# Fitting an antibody to a MerR-type helix-turn-helix protein

The surface our antibody covers has two sides: a helix rich in arginine and lysine that ends in a short turn, and a more hydrophobic patch on a later helix. The target is an HTH merR-type domain-containing protein from Candidatus Levybacteria, possibly just one domain of it.

Target sequence: MAIQNISLNDLPDLLTVREVAQILRVSPLTIKRWGKRGKLPAIRINSRGDRRYKKEAVLWLLGIQSKEV

Starting antibody Fv: VH: EVQLVQSGAEVKKPGESLKISCQAFGYTFTSYQMEWIRQMPGQGLEWIGLITPHIDHANYNENFKGQATLSADKSSSTAYLQWSSLKASDTAMYFCARILSPLSDDSGLAYWGQGTMVTVSS VL: DVVMTQTPLSLPVTPGEPASISCTSGQSLVFLNGNNYLHWYLQKPGQSPKLLIYKASNRASGVPDRFSGSGSGTDFTLKISRVEAEDVGVYFCSQSLDVPDTFGQGTKLEIK

Computed backbone of the complex, before any changes:
Amino acid sequence: MAIQNISLNDLPDLLTVREVAQILRVSPLTIKRWGKRGKLPAIRINSRGDRRYKKEAVLWLLGIQSKEV
Amino acid sequence: EVQLVQSGAEVKKPGESLKISCQAFGYTFTSYQMEWIRQMPGQGLEWIGLITPHIDHANYNENFKGQATLSADKSSSTAYLQWSSLKASDTAMYFCARILSPLSDDSGLAYWGQGTMVTVSS
Amino acid sequence: DVVMTQTPLSLPVTPGEPASISCTSGQSLVFLNGNNYLHWYLQKPGQSPKLLIYKASNRASGVPDRFSGSGSGTDFTLKISRVEAEDVGVYFCSQSLDVPDTFGQGTKLEIK
């Protein structure tokens, strides 16, 4: 909703599931589903498979999200 | 109007490779995922995978990893399915299909190409 | 892989009569948001599949209201309130909750 209230320049280049959930206002499970389905691919950063997401991909979805679904 | 136009039918020999095109019209190509499905003669449908064009990212059915390659050319609004080392059992009608909406978590396939018949025989 | 089972596999129907097709999944298709990622398609003879119902109960654009979908979890039903000649073809259910997406075997609807 209030996309203009987020300082996008302050976000790191790689985002955690929690950060993405806050930005896009969706649950962590939705983000994991989007990763499995390629809408928002995850980057695995260790042998345990911890996930990060590229800021630019998240912002692209935010831009589509502000348009009609 | 949204339309997906696939390349023409192909007759192949075992061991040959395949490249099918699916050109998109009537919508912003980079906004929607594209999925690939095949239908073997007299049988049901089998999901191959999907491509997310704006990031050139593909997800595959594990059964086809190493055989199928999905790609997209954003400048021509065209998705491609490549298949290496075809077998007779790969004889099928191959479809591209676009998801219903770019923003929903819907994965219903709203628009389908006309299909590309691929026959693999010795 | 999630197994999708359709019944019946063959469905002869008298025109004007109702028809019903069952689809059962090997695991629940309900996601956290309450949606069921179960879809129905019709493949008319010689044509590509066409989306009828998405997320269990939503009719796709241009689909007549005689088609309806219901069910949740593992058990889903497609109903046609009054079958018409143009409804002949093979009906498929599919799931898109878990990768790889999977399809039922198909139900061939014929006019008897």
């Amino acid at each position: 909703m209030a996309i203009q209230n987020i300082s996008l320049n302050d976000l790191p280049d790689l985002l955690t599931v929690r950060e993405v959930a806050q930005i896009l206002r969706v649950s962590p499970l939705t983000i994991k589903r989007w990763g499995k389905r390629g809408k928002l691919p995850a980057i695995r950063i260790n042998s345990r498979g911890d996930r990060r997401y590229k800021k630019e991909a998240v912002l692209w979805l935010l831009g589509i999200q502000s348009k009609e679904v | 109007e949204v339309q997906l136009v696939q390349s023409g039918a192909e007759v192949k020999k075992p061991g040959e490779s395949l490249k099918i095109s699916c050109q998109a019209f009537g919508y912003t190509f980079t906004s929607y995922q594209m999925e690939w499905i095949r239908q073997m003669p007299g049988q049901g449908l089998e999901w191959i995978g999907l491509i997310t064009p704006h990031i050139d990212h593909a997800n595959y059915n594990e059964n086809f990893k190493g055989q199928a390659t999905l790609s997209a050319d954003k400048s021509s609004s065209t998705a491609y399915l490549q298949w290496s080392s075809l077998k007779a059992s790969d004889t099928a009608m191959y479809f591209c299909a676009r998801i219903l909406s770019p923003l929903s978590d819907d994965s219903g396939l709203a628009y389908w190409g006309q299909g590309t018949m691929v026959t693999v025989s010795s | 892989d999630v197994v999708m089972t359709q019944t019946p596999l063959s469905l002869p129907v008298t025109p004007g009569e109702p028809a019903s097709i069952s689809c059962t999944s090997g695991q629940s298709l309900v996601f956290l948001n309450g949606n069921n990622y179960l879809h129905w398609y019709l493949q008319k003879p010689g044509q590509s599949p066409k989306l009828l119902i998405y997320k269990a109960s939503n009719r796709a654009s241009g689909v007549p209201d005689r088609f309806s979908g219901s069910g949740s979890g593992t058990d889903f039903t497609l109903k046609i309130s009054r079958v018409e000649a143009e409804d002949v073809g093979v009906y498929f259910c599919s799931q898109s909750l878990d990768v790889p997406d999977t399809f039922g075997q198909g139900t061939k609807l014929e006019i008897k």

Every structure here, and every verdict on whether binding rises, falls or holds, comes from computation rather than measurement. Numbering runs sequentially along each chain. Binder residues are marked heavy or light, and all others are the target's. Each variant is built on the running best and compared with it.

## Around the target's R33 and R37

Problem: Do light Y to E at position 37 and D to P at position 101 improve recognition of the target?

Solution: No, predicted recognition worsens sharply. In CDR-L1, light Y37 lies against R33, and the glutamate forms a salt bridge there instead. In CDR-L3, however, proline gives up the salt bridge from light D101 to R37, and the pose shifts. Pairing with one arginine apparently cannot cover these losses.

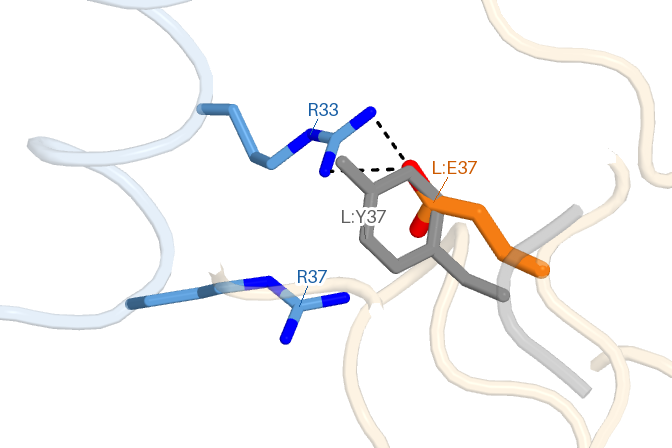
Light Y to E at position 37 near R33 and R37, with the old side chain gray, the new one orange and target residues blue. Throughout, dashed lines are the polar contacts of just the one model drawn; the text follows the consensus of the predictions, so the two can differ.

Problem: True or false: heavy H to Q at position 57, D to E at position 105 and S to F at position 107 would cost binding.

Solution: True, much predicted binding is lost. Originally, heavy H57 rests on P41, heavy D105 grazes R33 and W34, and heavy S107 hydrogen-bonds to R33. Phenylalanine cannot supply that bond, but the variant has no reliable pose to confirm a cause.

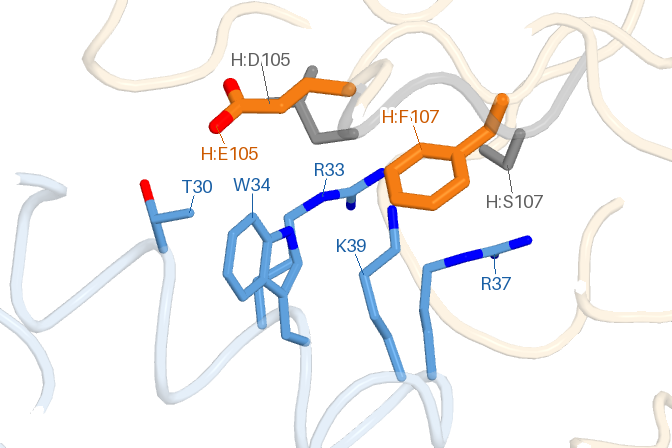
Heavy D to E at position 105 and S to F at position 107, near R33, W34 and R37.

Problem: Tell me whether heavy E to Q at position 35, I to T at position 55 and L to T at position 103 affect binding.

Solution: They seem to: predicted binding weakens. Neutral glutamine loses the salt bridge from heavy E35 to R37. The threonines abandon hydrophobic contacts, heavy I55 with P41 and heavy L103 with I64 and Q65. The antibody docks differently, with heavy T103 just brushing I3. Both charge and nonpolar bulk may help hold the original pose.

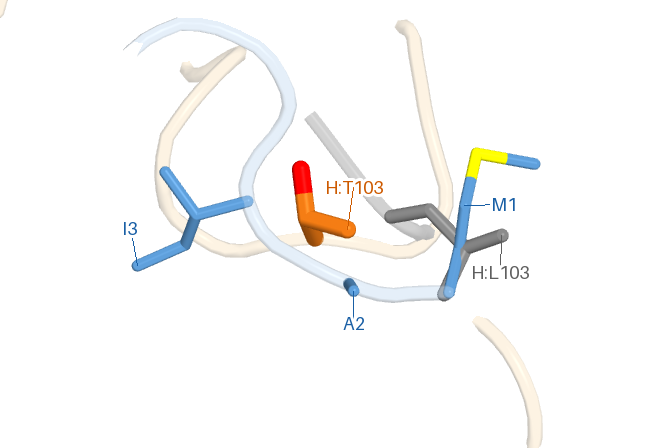
Heavy L to T at position 103 near M1, A2 and I3, with the old binder laid onto the new pose.

## The CDR3 loops and the L29 edge

Problem: What would you expect from heavy L to W at position 103, with light Y to E at position 37 and V to D at position 99?

Solution: Expect much weaker binding. The swaps disturb heavy L103 on I64 and Q65, light Y37 on R33, and light V99 at the fringe of K36 and R37. No dependable pose emerges, so placing acids near basic residues is evidently no guarantee.

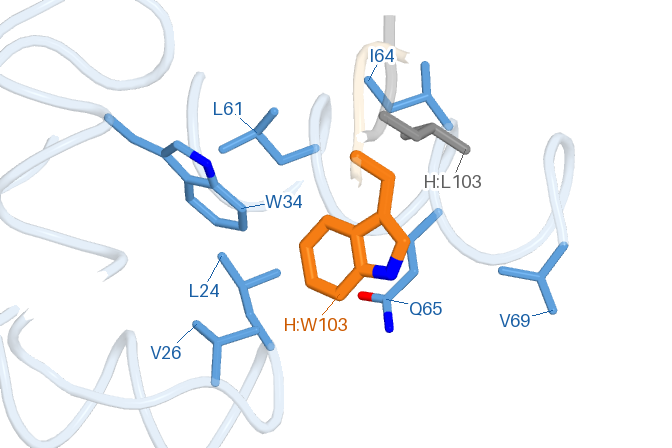
Heavy L to W at position 103, near W34, L61, I64 and Q65.

Problem: Is light S to N at position 96, with D to P at position 101, an upgrade or a downgrade?

Solution: A large predicted downgrade. Light S96 hydrogen-bonds through its backbone to R33 and R37, while light D101 pairs with R37. Proline removes that charge and may distort CDR-L3, although the new pose is too uncertain to tell.

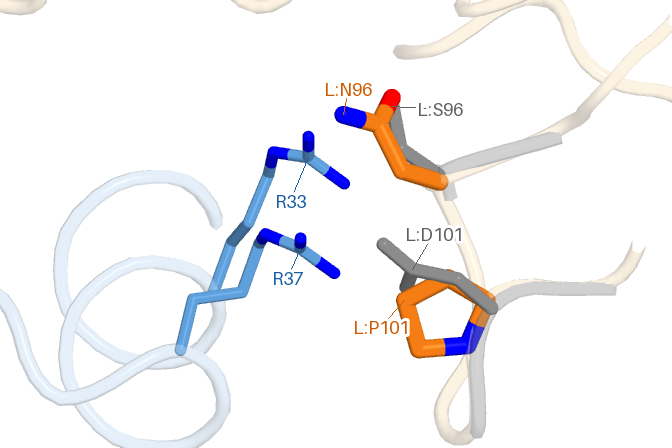
Light S to N at position 96 and D to P at position 101 near R33 and R37, laid onto the earlier pose.

Problem: Assume heavy L to I at position 103, heavy S to R at position 104 and light V to D at position 99. Is binding predicted to drop?

Solution: Yes, steeply, and no trustworthy pose remains. Isoleucine reshapes the side chain covering I64 and Q65, and aspartate again goes in beside K36 and R37. Heavy S104 skims K39, so an arginine there might be repelled.

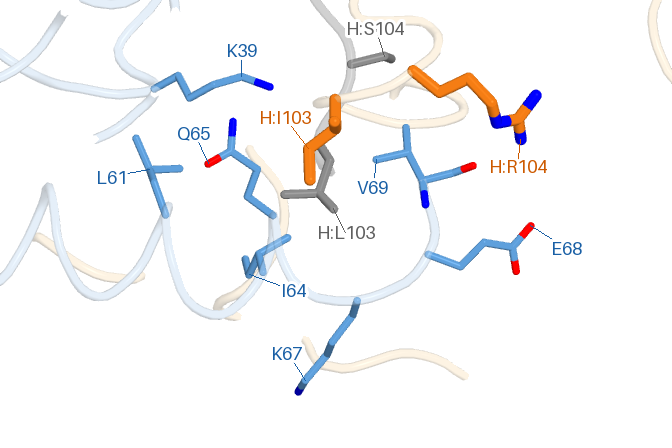
Heavy L to I at position 103 and S to R at position 104 near K39, I64 and Q65, laid onto the earlier pose.

Problem: Do heavy D to S at position 105 and light L to M at position 32 improve recognition?

Solution: No, predicted recognition is far worse. Heavy D105 only grazes R33 and W34, and light L32 sits on L29. Losing an acid near a basic helix may matter, but these modest contacts do not explain so large a fall, and the variant's pose is unresolved.

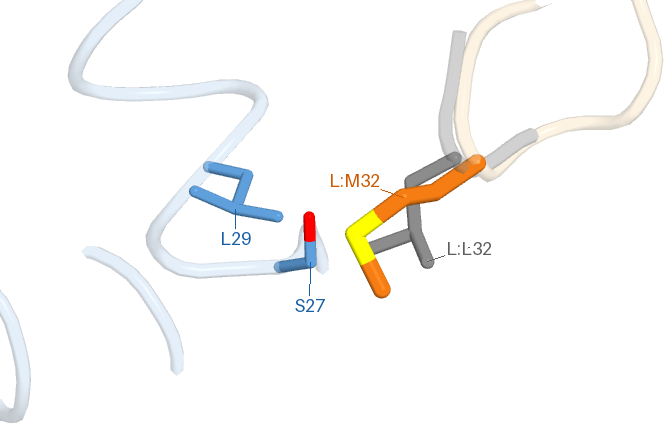
Light L to M at position 32 near S27 and L29, laid onto the earlier pose.

Problem: True or false: heavy S to W at position 104 and light L to W at position 32 would cost binding.

Solution: False; predicted binding is retained, without a clear gain. Where serine skimmed K39, heavy W104 lies against W34, I64 and Q65, but heavy L103 loses its hold on the last two. Light W32 keeps L29 and adds a hydrogen bond to S27, while heavy D106 gains a salt bridge to K39. Gains and losses seem to cancel, and the starting design remains the running best.

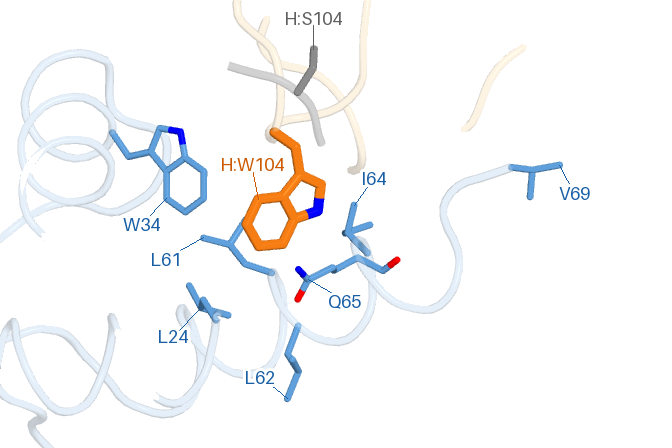
Heavy S to W at position 104, near W34, I64 and Q65.

## The target's turn and the helix before it

Problem: Tell me whether heavy Q to N at position 33, H to V at position 54 and S to G at position 107 affect binding.

Solution: They seem to: predicted binding weakens greatly. Heavy Q33 hydrogen-bonds to the R37 backbone and leans on K39, heavy H54 meets W60, and heavy S107 bonds to R33. Asparagine may fall short of the backbone, and glycine has no hydroxyl, but there is no credible pose to inspect.

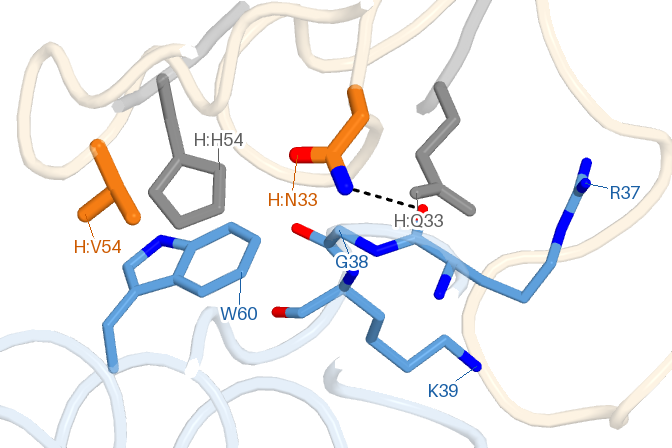
Heavy Q to N at position 33 and H to V at position 54, near R37, K39 and W60.

Problem: What would you expect from light F to G at position 31, L to N at position 32 and D to Y at position 101?

Solution: Expect far weaker binding. Light F31 covers T30 and R33, light L32 covers L29, and light D101 pairs with R37. All change at once and the model finds no convincing pose, so no single swap can take the blame.

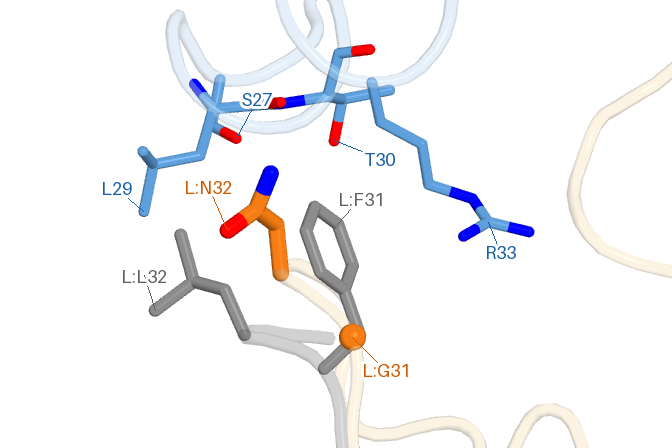
Light L to N at position 32 and F to G at position 31 near L29, T30 and R33, laid onto the earlier pose.

Problem: Is heavy I to R at position 99, with light D to E at position 98 and V to T at position 99, an upgrade or a downgrade?

Solution: A predicted upgrade, and the new running best. Heavy I99 and light D98 had no steady contact; now heavy R99 sits near the like-charged R37, and light E98 just reaches K36. Light T99 grazes K36 and R37 as valine did. These contacts hardly explain the gain, which may come from elsewhere: heavy T30 gains a backbone hydrogen bond to W60, heavy T52 meets W60 and heavy I55 meets A57, though heavy L50 eases off R37.

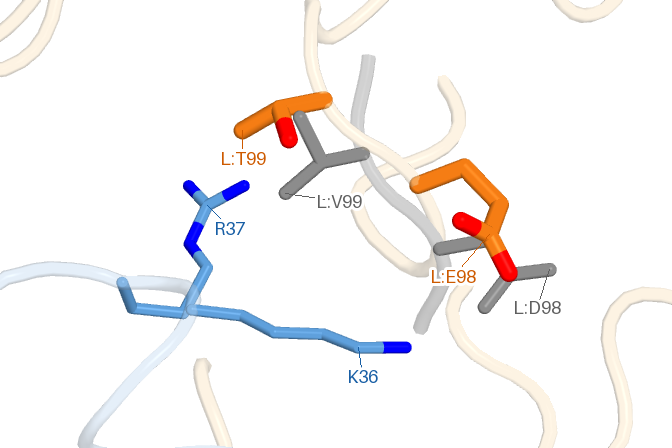
Light V to T at position 99 and D to E at position 98, near K36 and R37.

Problem: Assume heavy L to Q at position 50, I to A at position 55 and R to F at position 99. Is binding predicted to drop?

Solution: Yes, heavily. Heavy L50 is only marginally in contact with R37, and removing heavy R99 should relieve a like-charge encounter. Alanine, though, is probably too small to span P41 and A57 as heavy I55 does. With no settled pose, that remains an inference.

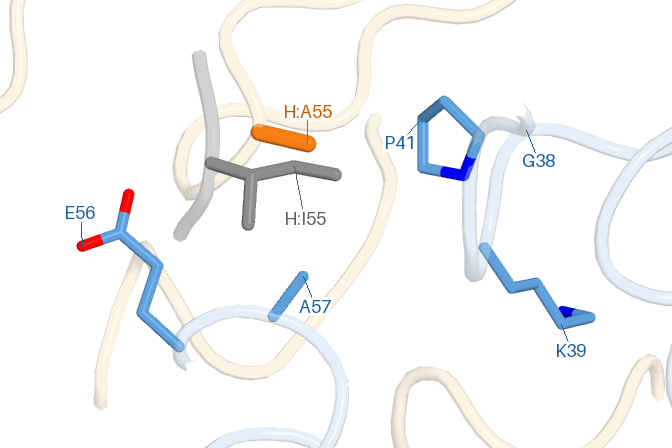
Heavy I to A at position 55, near P41, E56 and A57.

Problem: Do heavy Y to D at position 32, L to A at position 50 and T to K at position 52 improve recognition?

Solution: No, predicted recognition falls a long way, leaving the pose in doubt. Heavy Y32 has no lasting contact and heavy L50 little, but heavy T52 hydrogen-bonds to the G38 backbone and touches W60. A long, positive lysine plausibly fits badly beside this basic turn.

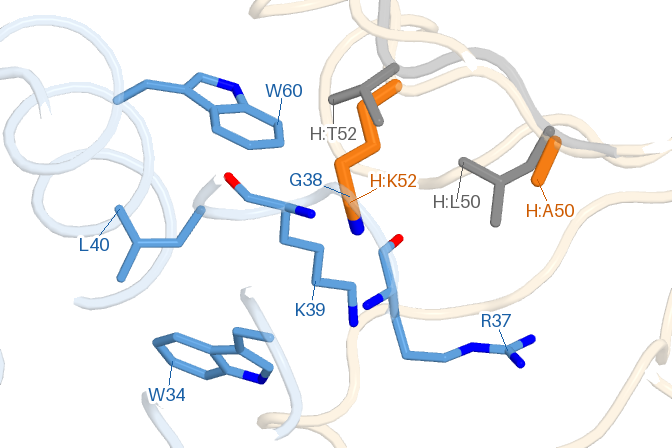
Heavy T to K at position 52 and L to A at position 50 near R37, G38 and W60, laid onto the earlier pose.

## The W60 helix and the CDR-L1 side

Problem: True or false: heavy S to T at position 31 would cost binding.

Solution: False; it gains predicted binding and becomes the running best. Both side chains rest on I64 from CDR-H1, and heavy L50 regains its contact with R37. This lone swap earns the credit, perhaps because threonine's extra methyl group suits the nonpolar isoleucine.

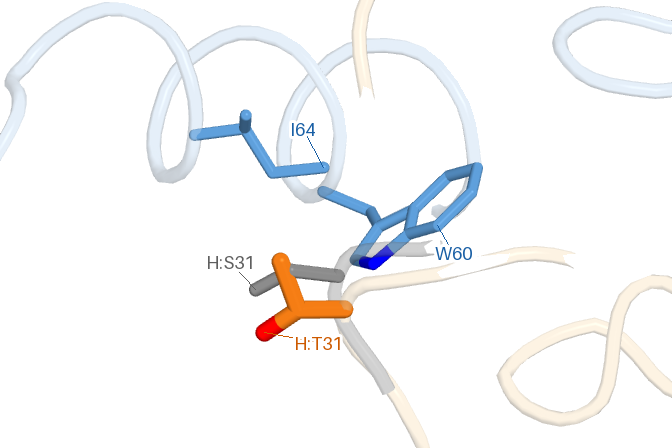
Heavy S to T at position 31, near W60 and I64.

Problem: Tell me whether heavy T to S at position 30, heavy H to F at position 54 and light Y to R at position 37 affect binding.

Solution: They seem to: predicted binding weakens severely. Heavy F54 meets W60 as histidine did, but heavy S30 loses the backbone hydrogen bond to it. Light R37 brings a positive charge up to R33, where tyrosine lay. The pose shifts, light F31 leaves L29, and light S96 loses its bond to R37. Repulsion is a plausible contributor.

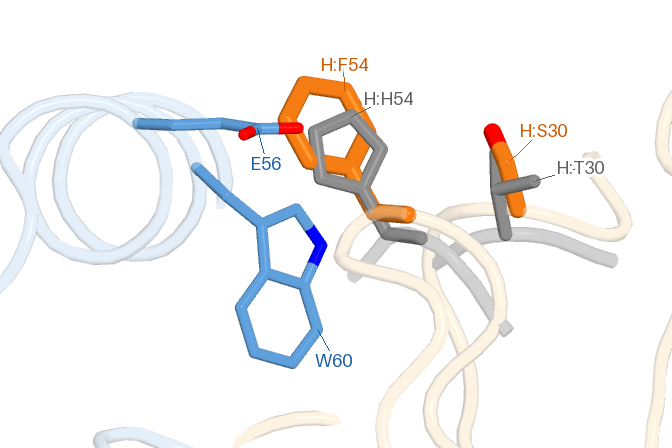
Heavy H to F at position 54 and T to S at position 30, near E56 and W60.

Problem: What would you expect from heavy H to G at position 54, heavy R to G at position 99 and light T to V at position 99?

Solution: Expect roughly unchanged binding, so the running best stays. Heavy G54 only skims E56 and W60, but heavy I55 takes up contact with W60. Heavy G99 removes the like charge beside R37, light V99 grazes K36 and R37 as before, and light S96 loses its bond to R37. The histidine and arginine both appear dispensable in this combination.

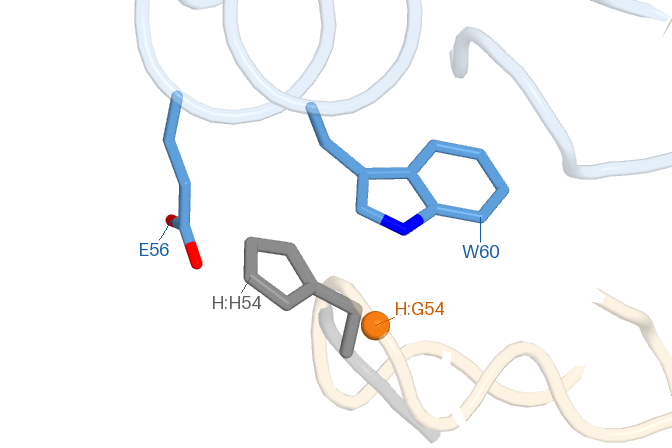
Heavy H to G at position 54, near E56 and W60.

Problem: Is heavy T to W at position 30, with light F to E at position 31, an upgrade or a downgrade?

Solution: A predicted downgrade. Light E31 keeps L29 and turns packing against R33 into a salt bridge. Heavy W30 trades a backbone hydrogen bond to W60 for packing, and heavy H54 gains a bond there. However, heavy T52 leaves W60, heavy I55 leaves A57, and light S96 releases R37. The tryptophan may be crowding CDR-H2 away.

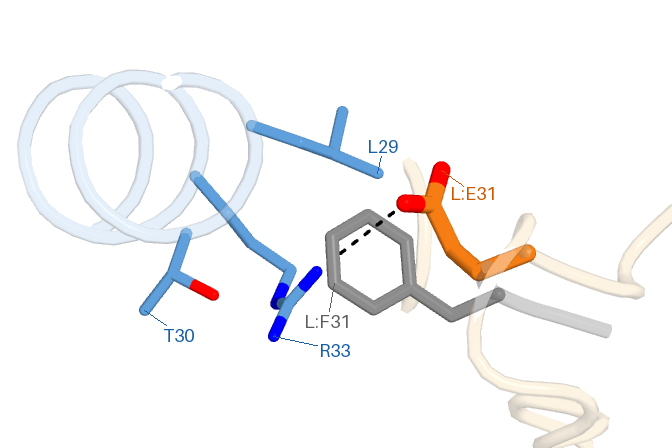
Light F to E at position 31, near L29, T30 and R33.

Problem: Assume heavy H to G at position 54 and light F to G at position 31. Is binding predicted to drop?

Solution: No, it is predicted to rise, and both swaps are kept. Light G31 gives up L29 and R33, and heavy G54 merely skims E56 and W60. Yet heavy I55 settles onto W60 and light T99 hydrogen-bonds to R37, while heavy L50 and light S96 let go of R37. Removing the rings may let neighbouring residues seat better, though neither swap is tested alone.

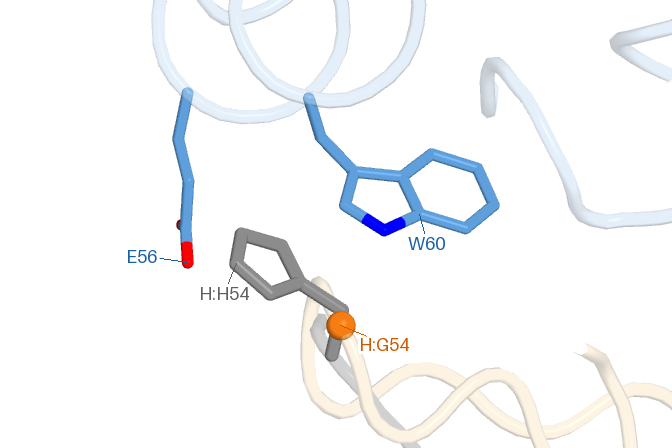
Heavy H to G at position 54, beside E56 and W60.

## What the target wants

This last variant is the overall best, with far better predicted binding than the start and a confidently modelled interface. It carries heavy T31, G54 and R99, and light G31, E98 and T99.

Final design: VH: EVQLVQSGAEVKKPGESLKISCQAFGYTFTTYQMEWIRQMPGQGLEWIGLITPGIDHANYNENFKGQATLSADKSSSTAYLQWSSLKASDTAMYFCARRLSPLSDDSGLAYWGQGTMVTVSS VL: DVVMTQTPLSLPVTPGEPASISCTSGQSLVGLNGNNYLHWYLQKPGQSPKLLIYKASNRASGVPDRFSGSGSGTDFTLKISRVEAEDVGVYFCSQSLETPDTFGQGTKLEIK

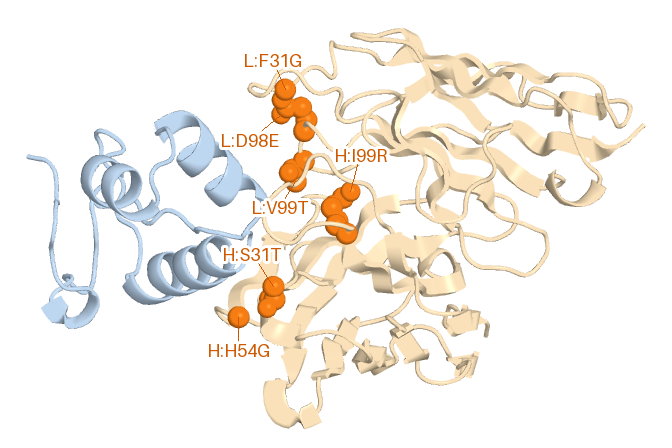
The final complex, with the target pale blue, the binder pale orange and side chains that differ from the start as orange spheres.

The predictions favor acids at particular places around the target's arginines. Heavy E35 and light D101 form salt bridges with R37, and heavy D105 with both R33 and R37. Light Y37 lies against R33, the backbones of light S96 and L97 bond to it, and light T99 bonds to R37. At the turn, heavy Q33 and T52 supply polar side chains that reach the target's backbone.

On the hydrophobic patch, they favor moderate nonpolar bulk: heavy I55 across P41, A57 and W60, heavy L103 against W34, I64 and Q65, and heavy T31 on I64. Heavy T30 holds W60 through its backbone, and light L32 covers L29 at the far edge. Heavy position 54 and light position 31 can do without side chains.

The predictions argue against removing those acids, shrinking heavy I55, or putting either charge at light position 37, though each lesson comes from swaps made in groups. They also warn against judging by charge alone: variants with new salt bridges to R33 fare worse, while the best design tolerates heavy R99 beside R37.